# Side-chain swaps in a minibinder for a molybdopterin synthase subunit

The target is the molybdopterin synthase sulfur carrier subunit from Bacteroidota.

Target sequence: MKLKILAFGITKDIFGTSQQEITIKDAITVQQLKSILEEEFPELKKLRSYFIAVNEEYAEEDRMITETDEIAIIPPVSGG

Starting binder: QVISSKELQIILFAALNGPKVFKSESLYKKVLEVLIKFLEEVKKNVGEDDEDVEENIDTVLEILRWLKERVEKRMAQ

This is the structural model for those sequences.
Amino acid sequence: MKLKILAFGITKDIFGTSQQEITIKDAITVQQLKSILEEEFPELKKLRSYFIAVNEEYAEEDRMITETDEIAIIPPVSGG
Amino acid sequence: QVISSKELQIILFAALNGPKVFKSESLYKKVLEVLIKFLEEVKKNVGEDDEDVEENIDTVLEILRWLKERVEKRMAQ
């Protein structure tokens, strides 16, 4: 299945695009998604406090994600 | 500083929880429009020494506009 991941702010610079795609075998958790993205895009680790939104809602680490979900990386808006 | 990072975080949390809070898509859309206009105005008052603040405002604006687009799509159905 293919997941489409929306990028905002600095995340667009890290991905090089406003929409990143990844291919996964089965449904994954938010935590697993973060691990996959950080492996492919190590600069995401610099953000550390970014959040995942699923279908326009903040998602907990154990939230399951499928190809029908709209996923967004919400970068930190803190001063550091 | 014209807006703090905490104030931006509050705006972002409110917007991302909007569908749960606002029972009316029309009201939610109006709230998003007000927030967008507010931050556009705040951005005009950001000094050149506050590039990080401007970048954070732009990021929140991108997210608000995305949310507004999604509300508009749902309302058009």
């Amino acid at each position: 299945m293919k997941l489409k991941i929306l990028a905002f702010g600095i995340t667009k610079d890290i991905f090089g695009t406003s929409q990143q795609e990844i291919t996964i075998k089965d449904a994954i958790t938010v935590q697993q998604l973060k691990s996959i993205l950080e492996e492919e895009f190590p600069e995401l680790k610099k953000l550390r406090s970014y959040f995942i939104a699923v279908n326009e809602e903040y998602a907990e680490e154990d939230r399951m994600i499928t190809e029908t979900d709209e996923i967004a990386i919400i970068p930190p808006v803190s001063g550091g | 500083q014209v807006i703090s990072s905490k104030e931006l975080q509050i705006i972002l949390f409110a917007a991302l929880n909007g569908p749960k809070v606002f029972k009316s898509e029309s009201l939610y859309k109006k709230v998003l429009e007000v927030l967008i206009k507010f931050l556009e105005e705040v951005k005009k008052n950001v000094g050149e020494d506050d590039e990080d603040v401007e970048e954070n405002i732009d990021t929140v604006l991108e997210i608000l506009r995305w949310l507004k687009e999604r509300v508009e799509k749902r309302m058009a159905q």

All structures here are computed models, so every effect on binding is a prediction rather than a measurement.

## Step 1: P19K and K20R

Both swaps fall in a binder loop, where P19 grazes target E56 and K20 forms a salt bridge with target E57. The pair is expected to enhance affinity and becomes the baseline. K19 hydrogen-bonds to the backbone of target N55 and lies against E56 and E57, while R20 only brushes E57. A flexible, positive side chain plausibly suits this acidic loop better than proline, though the swaps are not tested separately.

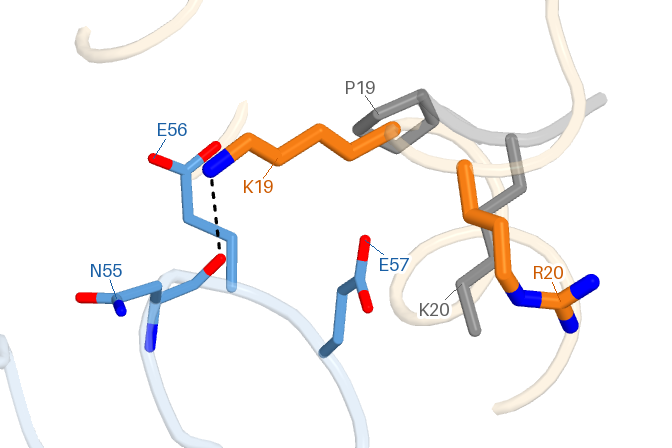
P19K and K20R beside target N55, E56 and E57, with old side chains gray, new ones orange and target residues blue. The close-ups each come from a single predicted structure, whose polar contacts are dashed; the text counts only contacts that most of the models share.

## Step 2: T59R and I63L

In the binder's third helix, T59 rests on target G9 and P75, and I63 on target F8 and I74. The variant is predicted to bind much more weakly and is dropped. L63 keeps the same partners, but R59 makes only glancing contact with target P76 through S78. Arginine may be too long for the space threonine fills, or leucine may fit less snugly.

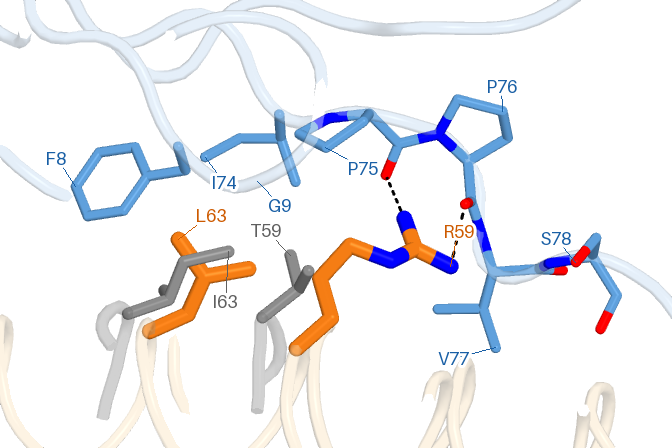
T59R and I63L with target F8, G9 and I74 through S78.

## Step 3: L16V, L35M and D52R

Binder L16, in the loop, touches target I74. L35 in the second helix and D52 in the third have no lasting target contact. Tighter binding is predicted, and all three swaps join the baseline. V16 settles against target E57 and Y58, and binder R20 now lies against E57. M35 makes no steady contact, and R52 grazes target G79. The smaller valine may let the loop seat more closely.

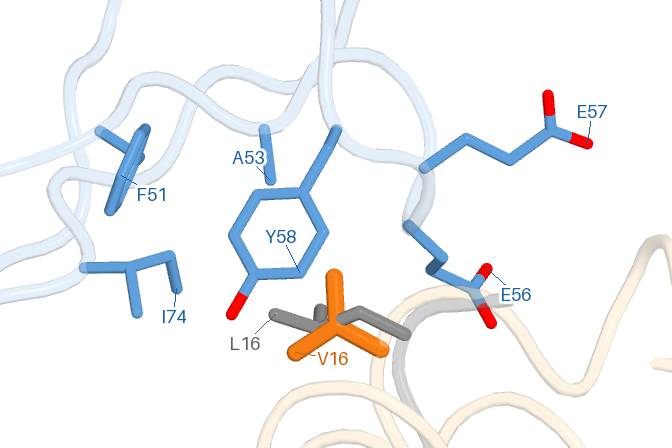
L16V among target F51, A53, E56, E57, Y58 and I74.

## Step 4: V16D, R20K and R74H

Binder V16 contacts target E57 and Y58, R20 contacts E57, and R74 in the third helix forms a salt bridge with target E56. These swaps are expected to reduce affinity sharply, so the baseline stands. D16 retains only Y58, while K20 and H74 lose steady contact. Adding a carboxylate and removing a salt bridge near two target glutamates probably both hurt.

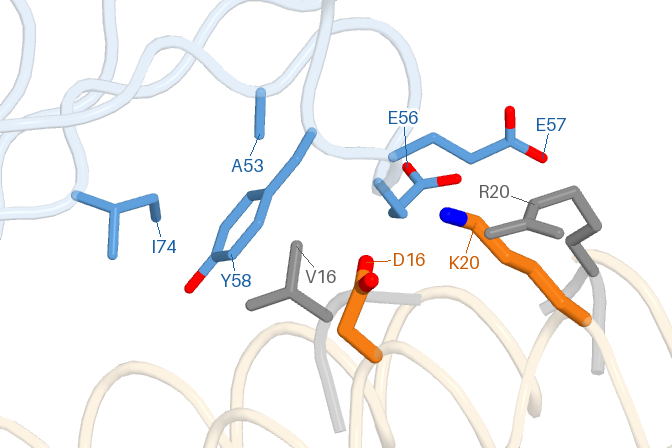
V16D and R20K near target E56, E57 and Y58.

## Step 5: F13M, N17K and L67T

Binder F13, in the first helix, leans on target Y58. N17 in the loop skims target E56 through Y58, and L67 in the third helix rests on E56. The prediction is for weaker binding, and the swaps are discarded. M13 shifts to target F51, K17 meets Y58, and T67 hardly reaches E56. Binder V16 and K19 also lose packing on the acidic loop, suggesting that rearrangement outweighs the added positive charge.

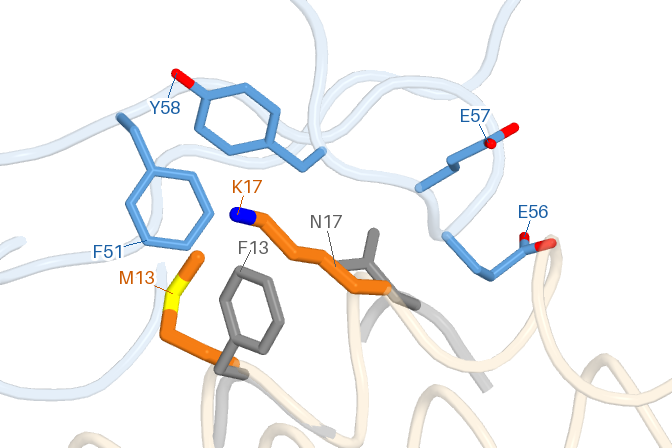
F13M and N17K with target F51, E56, E57 and Y58.

## Step 6: Q9V, K19Q and R74L

Q9 in the binder's first helix touches target V77. K19 bonds to the backbone of target N55, and both K19 and R74 engage target E56. This combination is predicted to bind far more weakly and is set aside. V9 still reaches V77, but Q19 and L74 keep only faint contacts. Losing two positive charges is the likely cost, even though binder R70 picks up a salt bridge to E56.

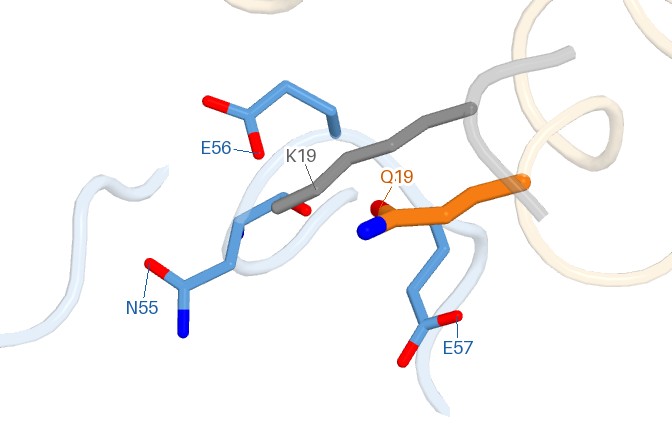
K19Q beside target N55, E56 and E57.

## Step 7: Q9P and W66F

Binder Q9 sits against target V77. W66, in the third helix, spans target L6, F8, E56, E70 and A72 and hydrogen-bonds to E70. A large drop in affinity is expected, leaving the baseline unchanged. F66 reaches only L6 and F8, as fits a smaller ring without a hydrogen-bond donor. P9 contacts V77 and S78, but proline may also strain the first helix.

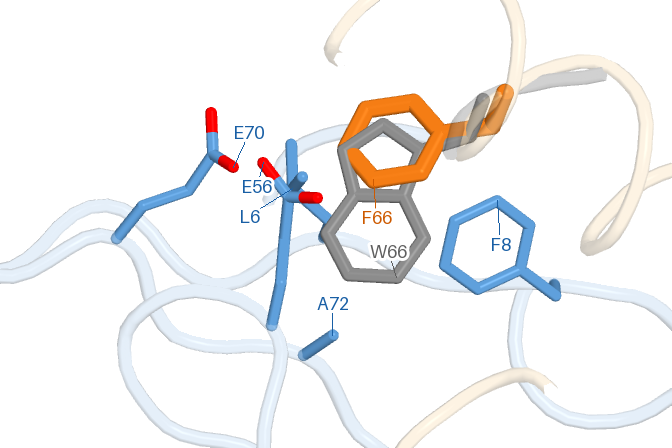
W66F against target L6, F8, E56, E70 and A72.

## Step 8: Q1S and N17G

Q1, at the binder's N-terminus, has no steady partner, and N17 lightly touches target E56 through Y58. The design is predicted to bind more tightly, and both swaps are carried forward. S1 stays off the interface, whereas G17 forms a backbone-to-backbone hydrogen bond with E56. Binder R20 gains a salt bridge to E57, and L12 moves from target I74 to V77. Glycine probably permits a loop conformation that asparagine disfavors.

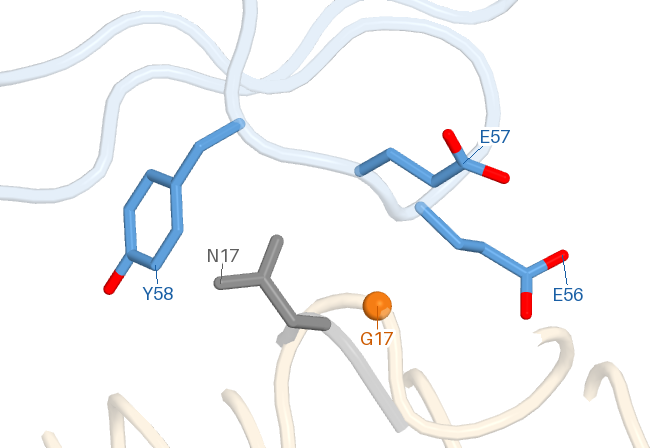
N17G next to target E56, E57 and Y58.

## Step 9: S5G and F13W

In the binder's first helix, S5 lies on target S78, and F13 now only grazes target Y58. Predicted affinity is essentially unchanged, and the baseline is retained. G5 brushes target V77 and S78, and the larger W13 still hardly meets Y58. Both positions appear peripheral, although new contacts from binder T59 and V60 to V77 could mask a small loss.

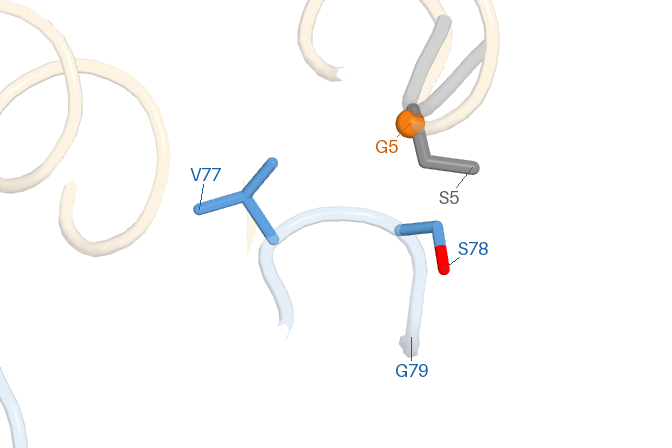
S5G near target V77, S78 and G79.

## Step 10: L8P and V16I

Binder L8, in the first helix, covers target V77, while V16 contacts target E57 and Y58. The pair is expected to reduce affinity and is not kept. I16 holds both partners and adds target I74. However, P8 nearly loses V77, and binder S5 loosens from target S78. Proline disturbing the helix is a plausible cause, which leaves isoleucine's own effect uncertain.

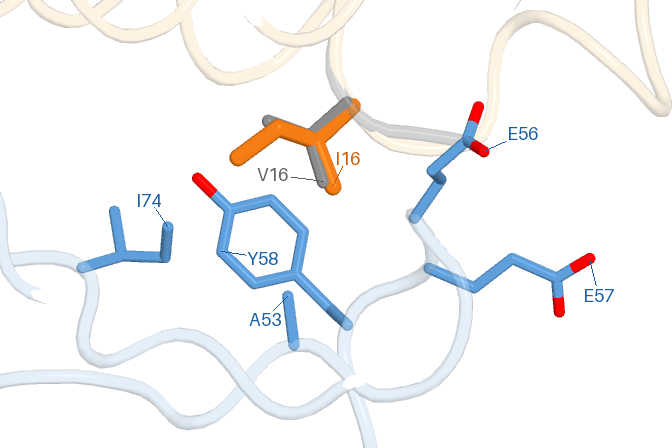
V16I among target A53, E56, E57, Y58 and I74.

## Step 11: I63M and R74G

Binder I63 sits on target F8 and I74, and R74 pairs with target E56. Much weaker binding is predicted, so the baseline holds. M63 keeps its hydrophobic partners and adds target P75, but G74 contacts nothing steadily, and binder K19 loses its bond to target N55. A weakened grip on the acidic loop may explain the loss, and methionine's flexibility could add to it.

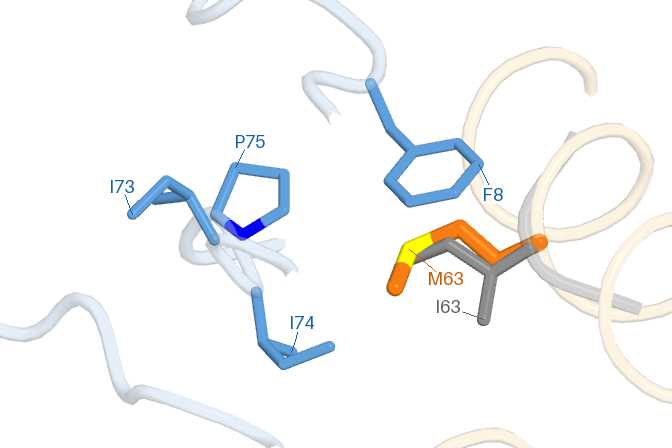
I63M with target F8, I73, I74 and P75.

## Step 12: Q9N, V16M and L67N

Binder Q9 touches target V77, V16 touches target E57 and Y58, and L67 touches target E56. The trio is expected to reduce affinity greatly and is dropped. N9 bonds to the V77 backbone and M16 spreads over target E56, Y58 and I74, while N67 largely withdraws. The backbone bond from binder G17 disappears, as does the packing of R20 on E57, so methionine may be displacing the loop.

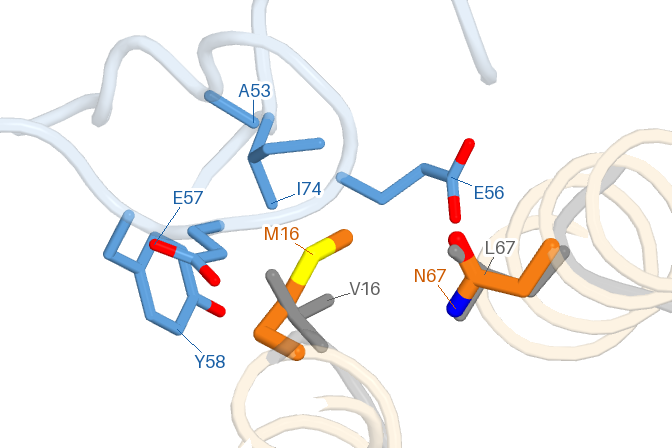
V16M and L67N around target E56, E57, Y58 and I74.

## Step 13: F13M, E62F and I63V

Binder F13 skims target Y58, and I63 rests on target F8 and I74. E62, in the third helix, bonds to the backbone of target G9 and forms a salt bridge with target K12. The variant is predicted to bind far more weakly and is discarded. M13 meets Y58 and V63 keeps both partners, but F62 trades two polar interactions for contact with F8. That exchange is probably unfavorable, and the shorter valine may also fill its site less well.

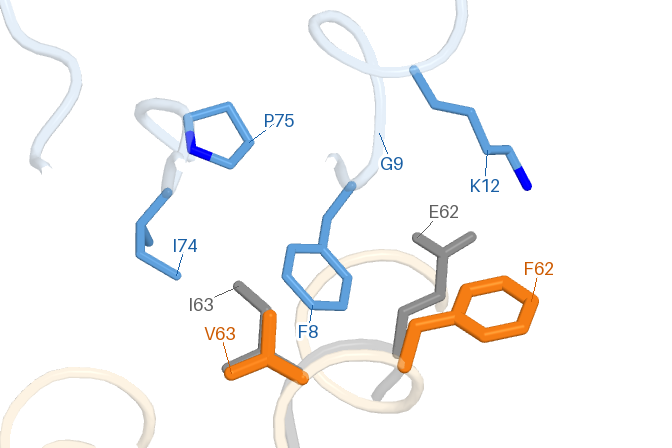
E62F and I63V with target F8, G9, K12, I74 and P75.

## Step 14: K19R and E62K

Binder K19 bonds to the backbone of target N55, lies along E56 and E57, and forms a salt bridge with E56. Binder E62 engages target G9 and K12. Affinity is expected to fall, and neither swap is kept. R19 preserves the salt bridge but loses the backbone bond. K62 gives up both of glutamate's interactions and puts a positive charge near target K12, where repulsion is likely.

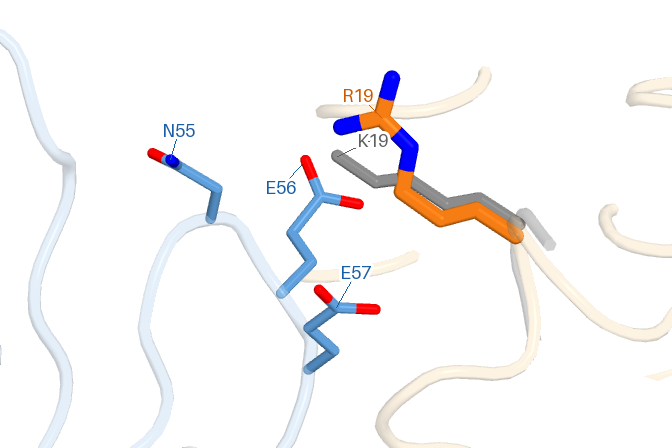
K19R beside target N55, E56 and E57.

## Step 15: K19L and I63M

Binder K19 grips target N55 through E57, and I63 contacts target F8 and I74. With both replaced, the binder is predicted to bind much more weakly, and the baseline stays. L19, which offers neither charge nor a side-chain hydrogen bond, has no lasting contact. M63 again reaches target P75, while binder T59 loses P75 and F8, hinting that methionine crowds its neighbor.

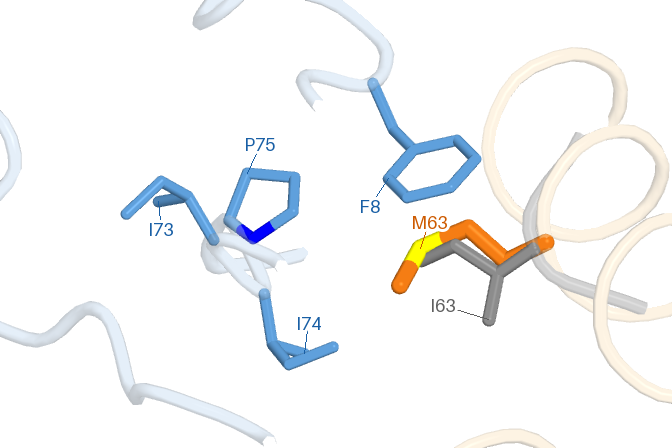
I63M against target F8, I73, I74 and P75.

## Step 16: K19L and E62L

Binder K19 and E62 each supply a salt bridge and a hydrogen bond to the target backbone, at E56 and N55 and at K12 and G9, respectively. Two leucines here are expected to reduce affinity sharply and are not adopted. L19 disengages, and L62 merely leans on target F8. That hydrophobic contact apparently cannot replace polar anchors on both sides of the site.

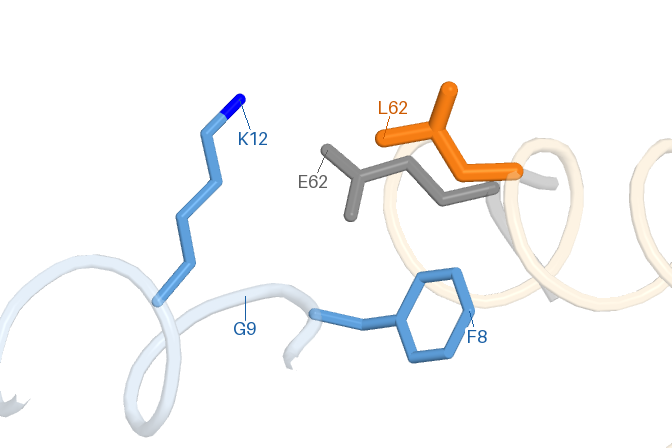
E62L near target F8, G9 and K12.

## Step 17: F13R and K23P

Binder F13 is only just within reach of target Y58, and K23, in the loop, has no steady partner. The variant is predicted to bind about as tightly as the baseline, which remains in place. R13 likewise grazes Y58, and P23 stays clear of the target. Tolerance of such different chemistry suggests that neither position does much at the interface.

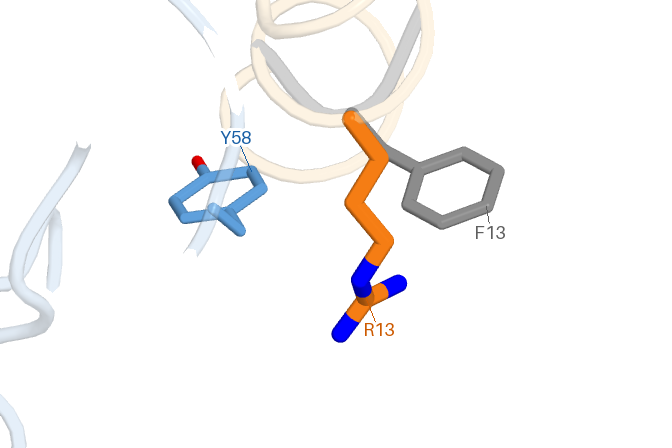
F13R beside target Y58.

## Step 18: S5G, L12K and K19N

In the binder's first helix, S5 touches target S78 and L12 touches target V77, while K19 holds target N55 through E57. Weaker binding is predicted, and the swaps are left out. G5 keeps only slight contact. The new binder K12 lies on target I74 and bonds to the P75 backbone, but N19 merely brushes E56 and E57. Since S5G was tolerated alongside F13W, the cost more likely lies at position 19 or 12.

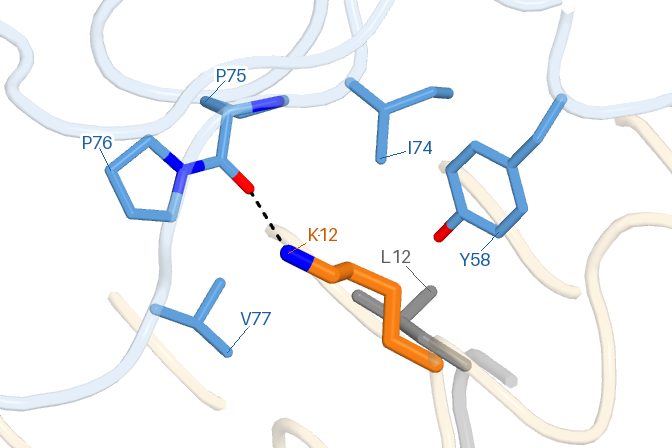
L12K with target Y58 and I74 through V77.

## The resulting design

The best design is the baseline from step 8, carrying Q1S, L16V, N17G, P19K, K20R, L35M and D52R. It is predicted to bind much more tightly than the starting binder, and its interface is modeled with confidence.

Final binder: SVISSKELQIILFAAVGGKRVFKSESLYKKVLEVMIKFLEEVKKNVGEDDERVEENIDTVLEILRWLKERVEKRMAQ

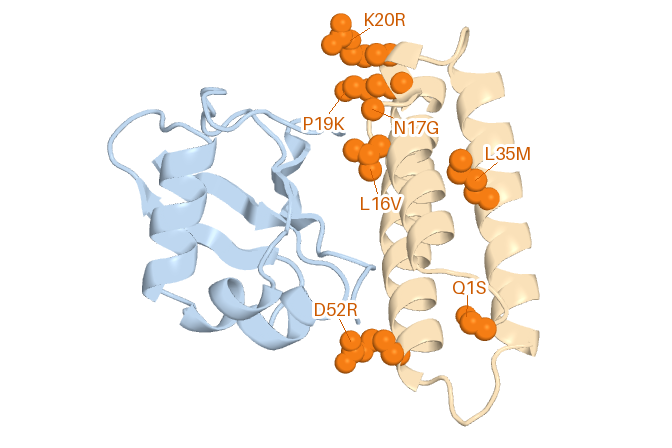
The whole final complex, with the target pale blue, the binder pale orange and side chains that differ from the start as orange spheres.

## What this target wants from a binder

The predictions favor a hydrophobic center flanked by matched charges, although every step combines swaps and individual contributions remain inferred. On the binder's third helix, W66 covers target L6, F8 and A72 and bonds to E70. I63 fits target F8 and I74, and the compact T59 rests near G9 and P75. Every variant altering these positions is predicted to bind much more weakly, even when its contacts look similar.

The target's acidic residues favor positive partners: binder K19 and R74 for E56, R20 for E57, and R70 for E70. Lysine at 19 also reaches the backbone of target N55, and small V16 and G17 appear to let the binder loop lie close. Across the site, target K12 and G9 favor glutamate at binder position 62. Target V77 is held by binder L8, Q9, L12 and N56.

The models argue against removing those charges, placing an acid or a long side chain at binder position 16, replacing L67 with a small polar residue, or putting proline in the first helix. Binder positions 5, 13 and 23 appear to offer more freedom.